Nanobody mutants modelled against an AraC family transcriptional regulator

The target was an AraC family transcriptional regulator from Novosphingobium.

Target sequence: MFRDAPRASRPARHHRTAGERLWHALSALAGARAILVSQRETPWASVTFSGARHSFTLRFDEAEAIEDGEHLIAVLPDHPFHIPGHLVADASVARADHTLLPAPRLELDIDILLLEAS

Starting nanobody, numbered sequentially rather than by an antibody scheme: QVQLQESGGGLVQAGGSLRLSCAASGFSSGILVMGWYRQAPGKEREFVAAIFTQYVTFYADSVKGRFTISRDNAKNTVYLQMNSLKPEDTAVYYCAANEDDEDTSEDYWGQGTQVTVSS

All structures were predicted, and all effects on binding were computed from those structures rather than measured.

The first mutant combined Q54N and D107E. Nanobody Q54, in CDR2, lay against target D90 and hydrogen-bonded to the A91 backbone, while D107, in CDR3, bonded to the target V47 backbone. The pair could be regarded as neutral for predicted binding and was not kept. N54 bonded instead to the target backbone at V88 and A89, and E107 preserved the V47 bond, suggesting an exchange of comparable interactions.

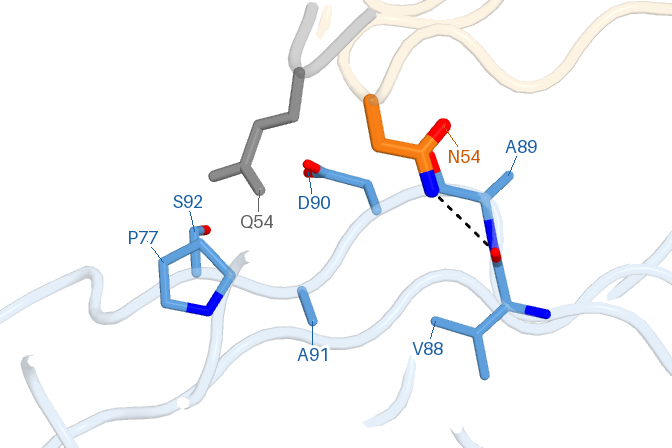
Q54N near target V88, A89, D90 and A91, with the old side chain gray, the new one orange and target residues blue. In every panel, a dashed line is a polar contact in that particular model; the description keeps to bonds found in a majority of the models.

The next mutant carried V33Y and D103T. V33, in CDR1, touched target W44, whereas D103, in CDR3, had no stable partner. On the target, the pair was a predicted improvement, and it became the current lead. Y33 contacted target W44, S46 and F49 and hydrogen-bonded to S46, while nanobody D100 gained a bond to target W44. T103 remained unengaged, so the tyrosine's reach and hydroxyl offered the likelier explanation, although neither change was tested alone.

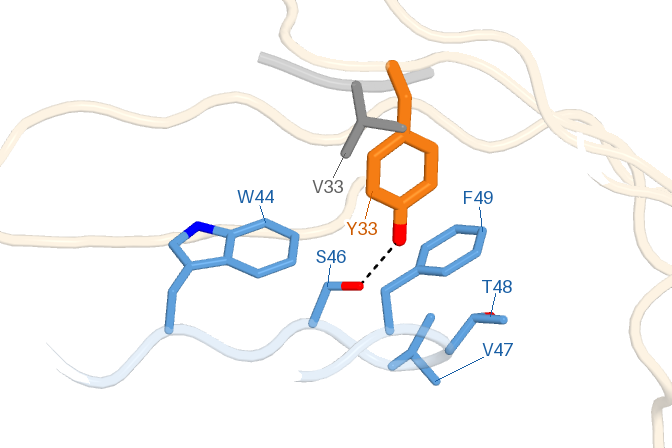
V33Y beside target W44, S46 and F49.

F52I, Q54S and E102R were tried together. F52, in CDR2, rested on target F49, A89, L113 and L115; Q54 contacted target P77, D90 and A91; and E102, in CDR3, grazed target R40. Introducing these changes gave far weaker predicted binding. The mutant could not be placed reliably, perhaps because isoleucine covered the hydrophobic patch less well than a flat ring.

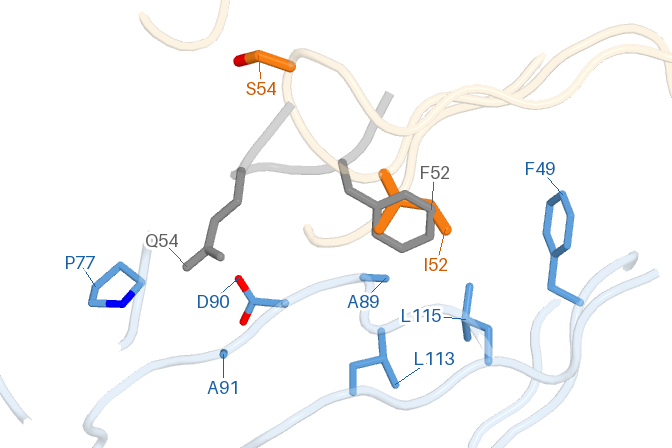
F52I and Q54S with target F49, A89, D90 and L115.

Another mutant joined F52M and E102R to S105T, replacing the same ring and glutamate along with a CDR3 serine bonded to the target A45 backbone. The set amounted to a large downgrade in predicted binding. No dependable complex emerged; flexible methionine may have been a poor substitute for the rigid ring.

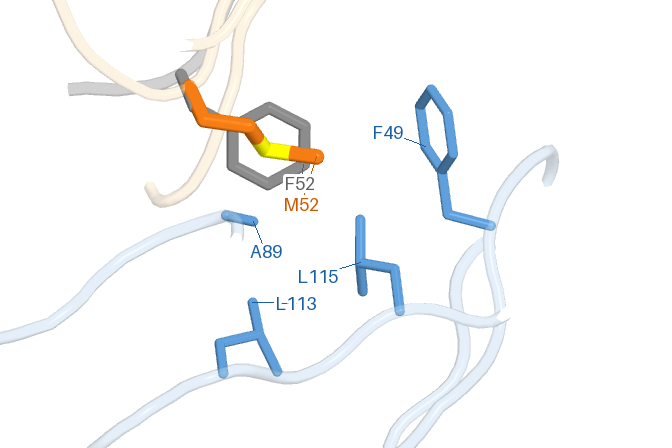
F52M among target F49, A89, L113 and L115.

L32F, Y33T and T53H altered CDR1 and CDR2. L32 contacted target W44, D90 and L113, Y33 engaged target W44, S46 and F49, and T53 skimmed target D90. The model indicated a probable severe impairment. The binding geometry was uncertain, but crowding at position 32 and loss of the tyrosine were both plausible causes.

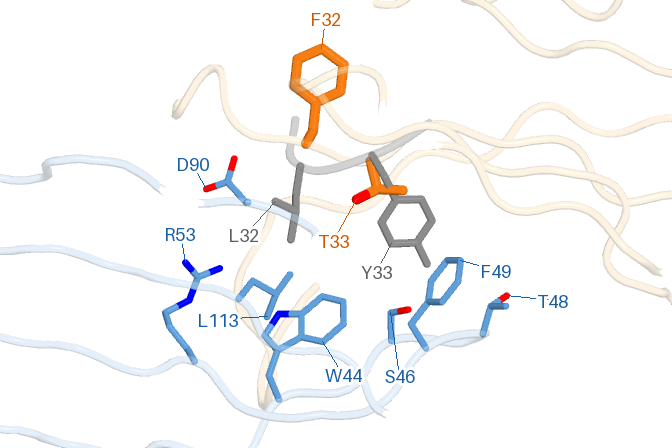
L32F and Y33T, laid onto the current lead's pose, near target W44, S46, F49 and L113.

L32F was also combined with Y33W and E102D, enlarging both CDR1 residues that touched target W44 and shortening the glutamate near target R40. With these changes, much looser binding was expected. No credible arrangement was found, possibly because the larger neighbouring rings lacked room.

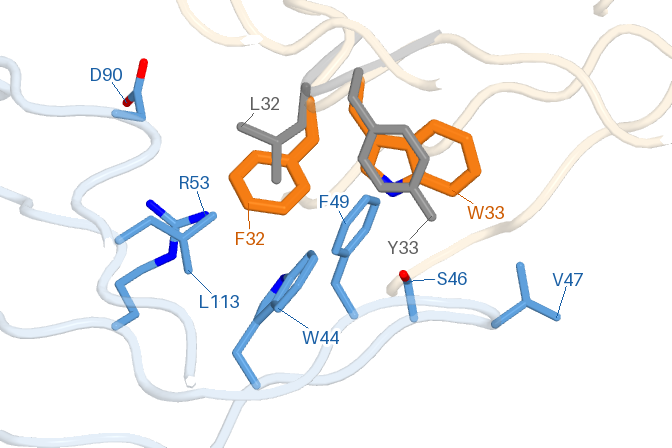
Y33W and L32F, superimposed on the current lead's pose, beside target W44, S46, F49 and L113.

Y33V, Y55G and N98H removed the tyrosine bonded to target S46, an unengaged CDR2 tyrosine, and a CDR3 asparagine that brushed target W44 and S46. The combination was best viewed as neutral for modelled binding and was not adopted. V33 only grazed target F49, but H98 settled against target W44 and S46, which may have compensated for the missing Y33 ring.

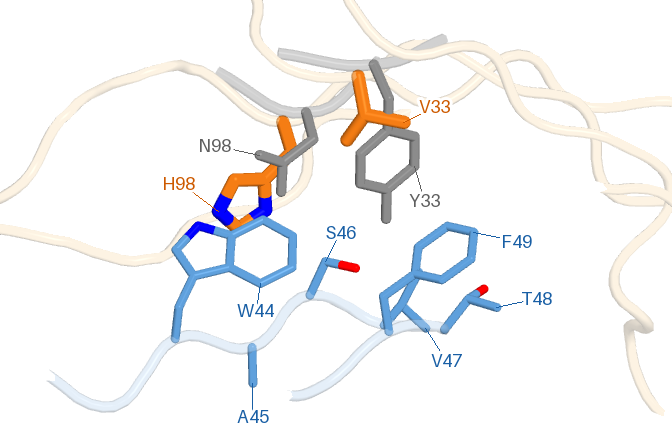
Y33V and N98H near target W44, S46 and F49.

Y33A and D100E truncated the same S46-bonded tyrosine and lengthened a CDR3 aspartate that hydrogen-bonded to target W44 and formed a salt bridge with R53. Against the target, the prediction was a major impairment. The nanobody had no well-defined placement. Alanine may have left a gap, or the longer glutamate may have misplaced the charge.

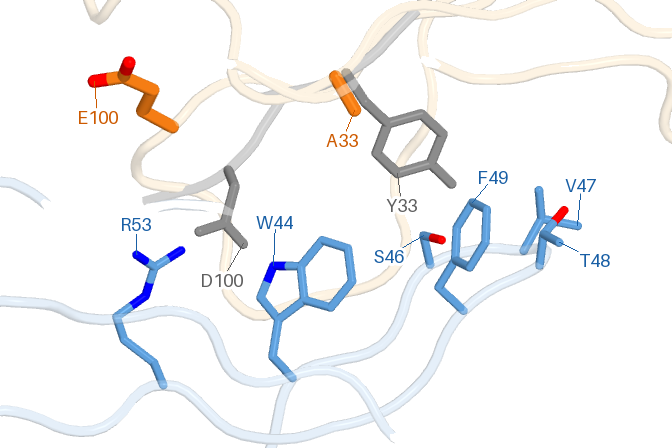
Y33A and D100E with target W44, S46, F49 and R53.

N98T and D107F both fell in CDR3. N98 lightly touched target W44 and S46, and D107 lay against target V47 and bonded to its backbone. Making these changes loosened predicted binding. T98 lost contact, and F107 met target S46 and V47 without a hydrogen bond. Nanobody Y33 also lost its hold on target S46, so the new ring probably failed to repay the lost polar interactions.

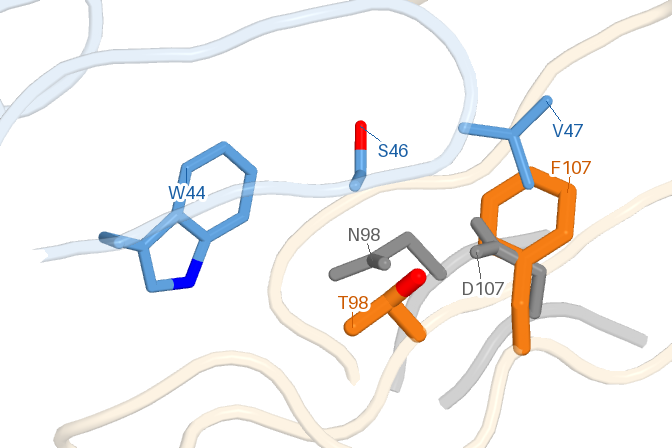
D107F and N98T beside target W44, S46 and V47.

F52L, N98L and S105T replaced the ring on the target's hydrophobic patch, the asparagine near target W44 and S46, and the serine bonded to target A45. Together they represented a steep downgrade in computed binding. The contacts could not be established, though the result again suggested that an aliphatic residue did not substitute for F52.

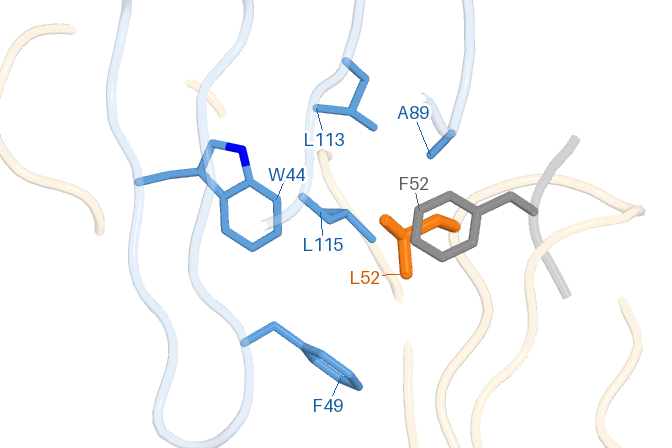
F52L with target W44, F49, A89, L113 and L115.

F52I was next combined with D100E, E102Q and S105V. The original residues contacted, respectively, the target's hydrophobic patch, W44 and R53, R40 (marginally), and A45. A severe impairment was predicted. No trustworthy structure resulted, and with several interactions altered at once, no single change could be blamed.

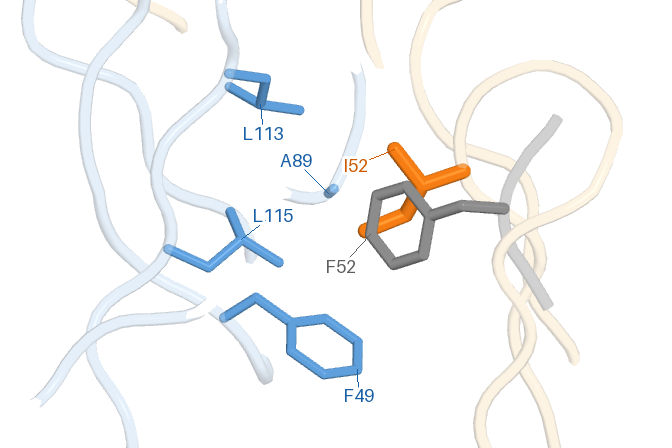
F52I among target F49, A89, L113 and L115.

Another mutant carried L32F, A50L, E102M and D107N. L32 adjoined target W44, D90 and L113; A50, in CDR2, touched target F49; E102 grazed target R40; and D107 bonded to target V47. Their introduction led to far looser modelled binding. As in the other L32F mutants, the orientation was unresolved, consistent with limited space at position 32 and perhaps also at 50.

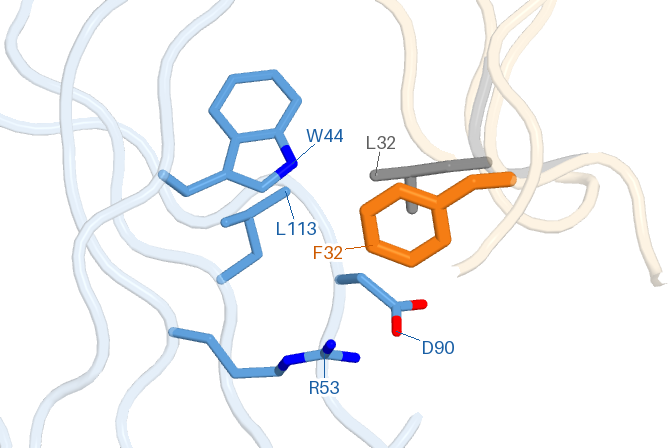
L32F near target W44, R53, D90 and L113.

Q54N was paired with E102Y, replacing the glutamine bonded to target D90 and A91 and the glutamate near target R40. This counted as neutral for predicted binding, and the current lead stood. N54 bonded to the target V88 and A89 backbone, and Y102 bonded to target S92 and touched D111. Nanobody F52, V56 and S105 lost contacts, possibly cancelling those gains.

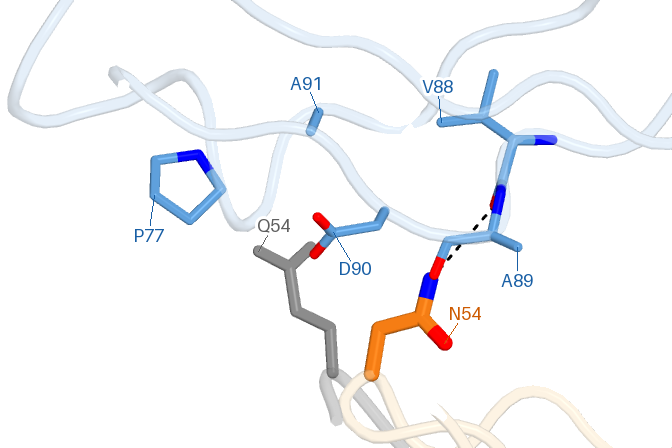
Q54N beside target P77, V88, A89, D90 and A91.

F58Y, D101T and E102Y came together. F58, in CDR2, lay on target F49, L87 and L115, D101 had no regular partner, and E102 grazed target R40. The model pointed to a probable improvement, and this became the current lead. Y58 retained target F49, reached A117 and hydrogen-bonded to the S118 backbone, while T101 and Y102 merely brushed target W44 and R53, respectively. The added hydroxyl may have helped, as may new contacts from nanobody F52 and V56 to target L87.

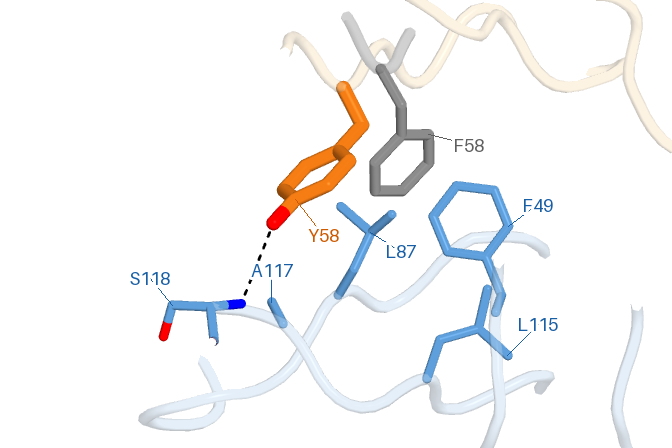
F58Y with target F49, L87, L115, A117 and S118.

S28I, T53S, N98F and T104S spanned all three CDRs. Of the original residues, only N98 reached the target, faintly, at W44 and S46. Introducing the set tightened predicted binding, and it was carried forward. F98 rested on target V47, and the nanobody backbone at Y102, T103 and S104 bonded to target R53, A45 and W44, respectively. Closer engagement of CDR3 probably outweighed contacts lost by nanobody Q54 and V56, though no change was isolated.

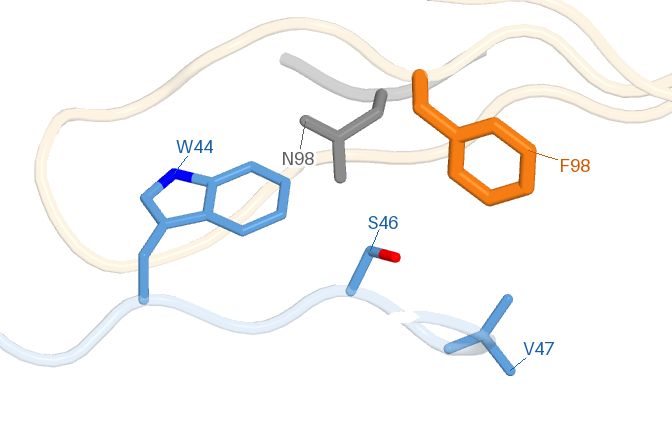
N98F near target W44, S46 and V47.

Y33W, Y58W, T101S and T103S followed. Both tyrosines touched target F49, with Y33 bonded to target S46 and Y58 now to the target A117 backbone. T101 was unengaged, and T103 shared a backbone bond with target A45. The set read as a large downgrade in expected binding. No reliable complex was obtained; the tryptophans may have crowded target F49 while removing useful hydroxyls.

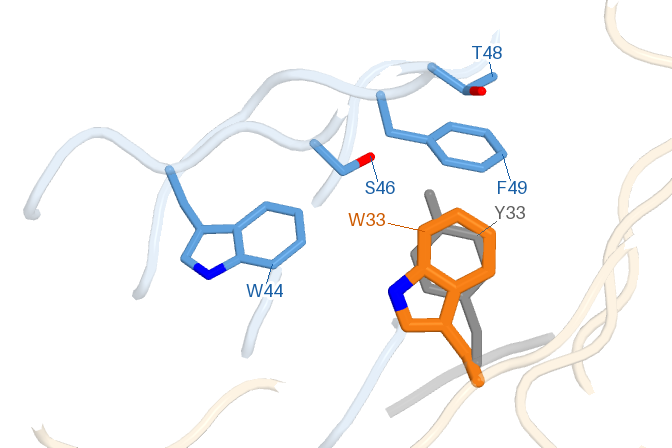
Y33W, laid onto the current lead's pose, with target W44, S46, T48 and F49.

Y55K and D100Y replaced a tyrosine that skimmed target D78 and the aspartate linked to target W44 and R53. On the target, the pair was computed to be a major impairment. K55 made no lasting contact, while Y100 touched target W44, R53, D90 and L113 and hydrogen-bonded to R53. The broader contact apparently could not replace the salt bridge and the W44 bond, although the lysine may also have contributed.

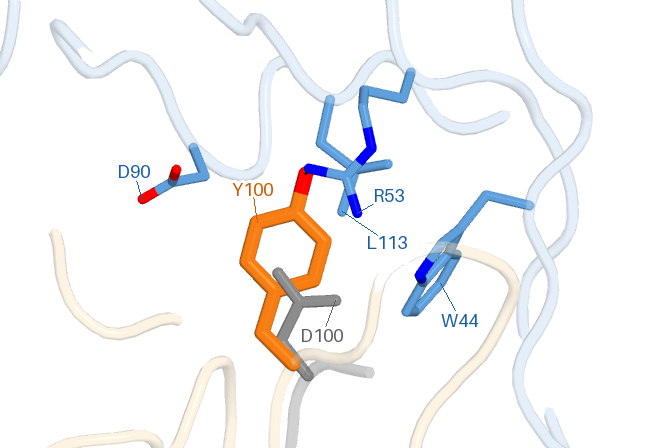
D100Y among target W44, R53, D90 and L113.

Q54N was then combined with S105A. In the current lead, Q54 had no stable partner, and S105 touched target W44 and S46 and shared a backbone bond with A45. With both changes, tighter binding was predicted, and the mutant became the current lead. N54 bonded to the target V88 and A89 backbone, A105 kept the W44 and A45 interactions, and nanobody L32 reached target A89. Asparagine may have helped here because, unlike before, it displaced no existing glutamine bonds, but the alanine's share was unknown.

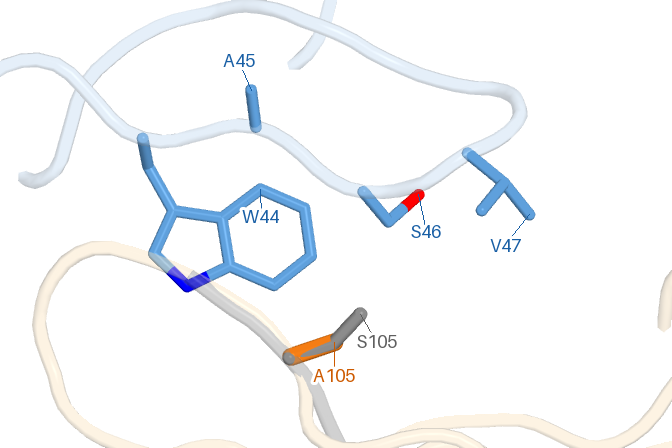
S105A beside target W44, A45, S46 and V47.

Y102D and T103W altered adjacent CDR3 residues. Y102 lay against target R53 and bonded to it through its own backbone, while T103 paired with the target A45 backbone. The changes amounted to a downgrade in predicted binding and were not kept. D102 only grazed target T42, P43, W44 and R53, whereas W103 kept the A45 bond and touched target T42. The weakened hold on R53 was a likely cause, as the added acid formed no salt bridge.

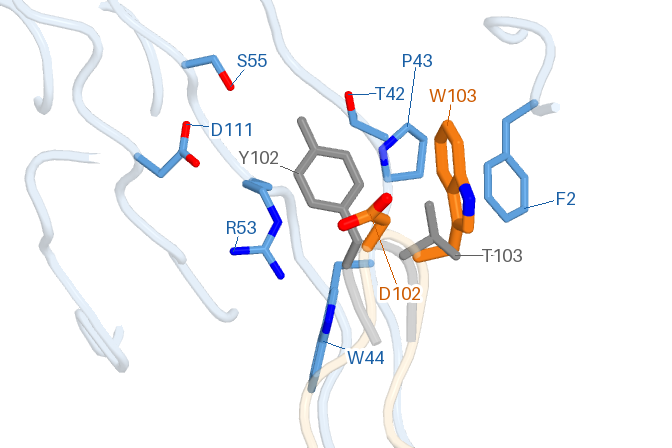
T103W and Y102D near target T42, P43, W44 and R53.

The best design overall carried S28I, V33Y, T53S, Q54N, F58Y, N98F, D101T, E102Y, D103T, T104S and S105A. Its interface was modelled with confidence, and its predicted binding was far better than that of the starting nanobody.

Final sequence: QVQLQESGGGLVQAGGSLRLSCAASGFISGILYMGWYRQAPGKEREFVAAIFSNYVTYYADSVKGRFTISRDNAKNTVYLQMNSLKPEDTAVYYCAAFEDTYTSAEDYWGQGTQVTVSS

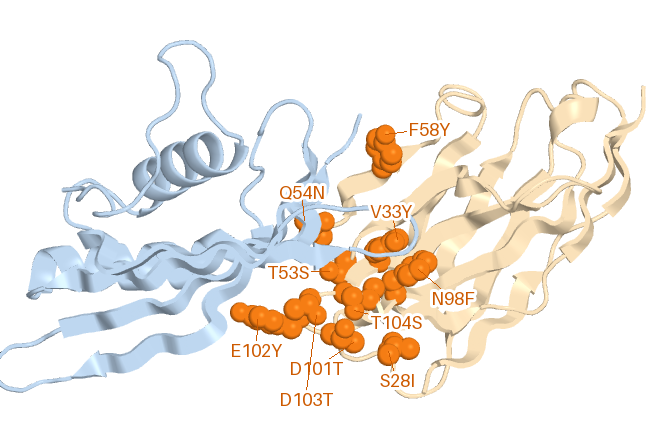
The whole final complex, with the target pale blue, the nanobody pale orange and side chains differing from the start as orange spheres.

Overall, the predictions favored aromatic residues around target F49, supplied by nanobody Y33, F47, F52 and Y58, with a small A50 alongside. F52 also covered target L87, A89 and L115, while L32 met target W44, A89 and L113. Tyrosine appeared to suit positions 33 and 58 by offering both a ring and a hydroxyl, although valine at 33 was tolerated in one combination and the Y58 hydrogen bond was absent from the final model. Nanobody Y37 and F98 covered target V47, with Y37 also bonded to target T48.

The favored polar features were an aspartate at 100 for target W44 and R53, an asparagine at 54 for the target backbone at V88 and A89, and backbone bonds from nanobody residues 102 to 105 to target W44, A45 and R53. The predictions disfavored mutants with an aliphatic residue at 52, phenylalanine at 32 or 107, tryptophan at 33 or 58, alanine or threonine at 33, aspartate at 102, or a replacement for D100. Because every mutant carried several changes, these preferences for individual positions remained inferences.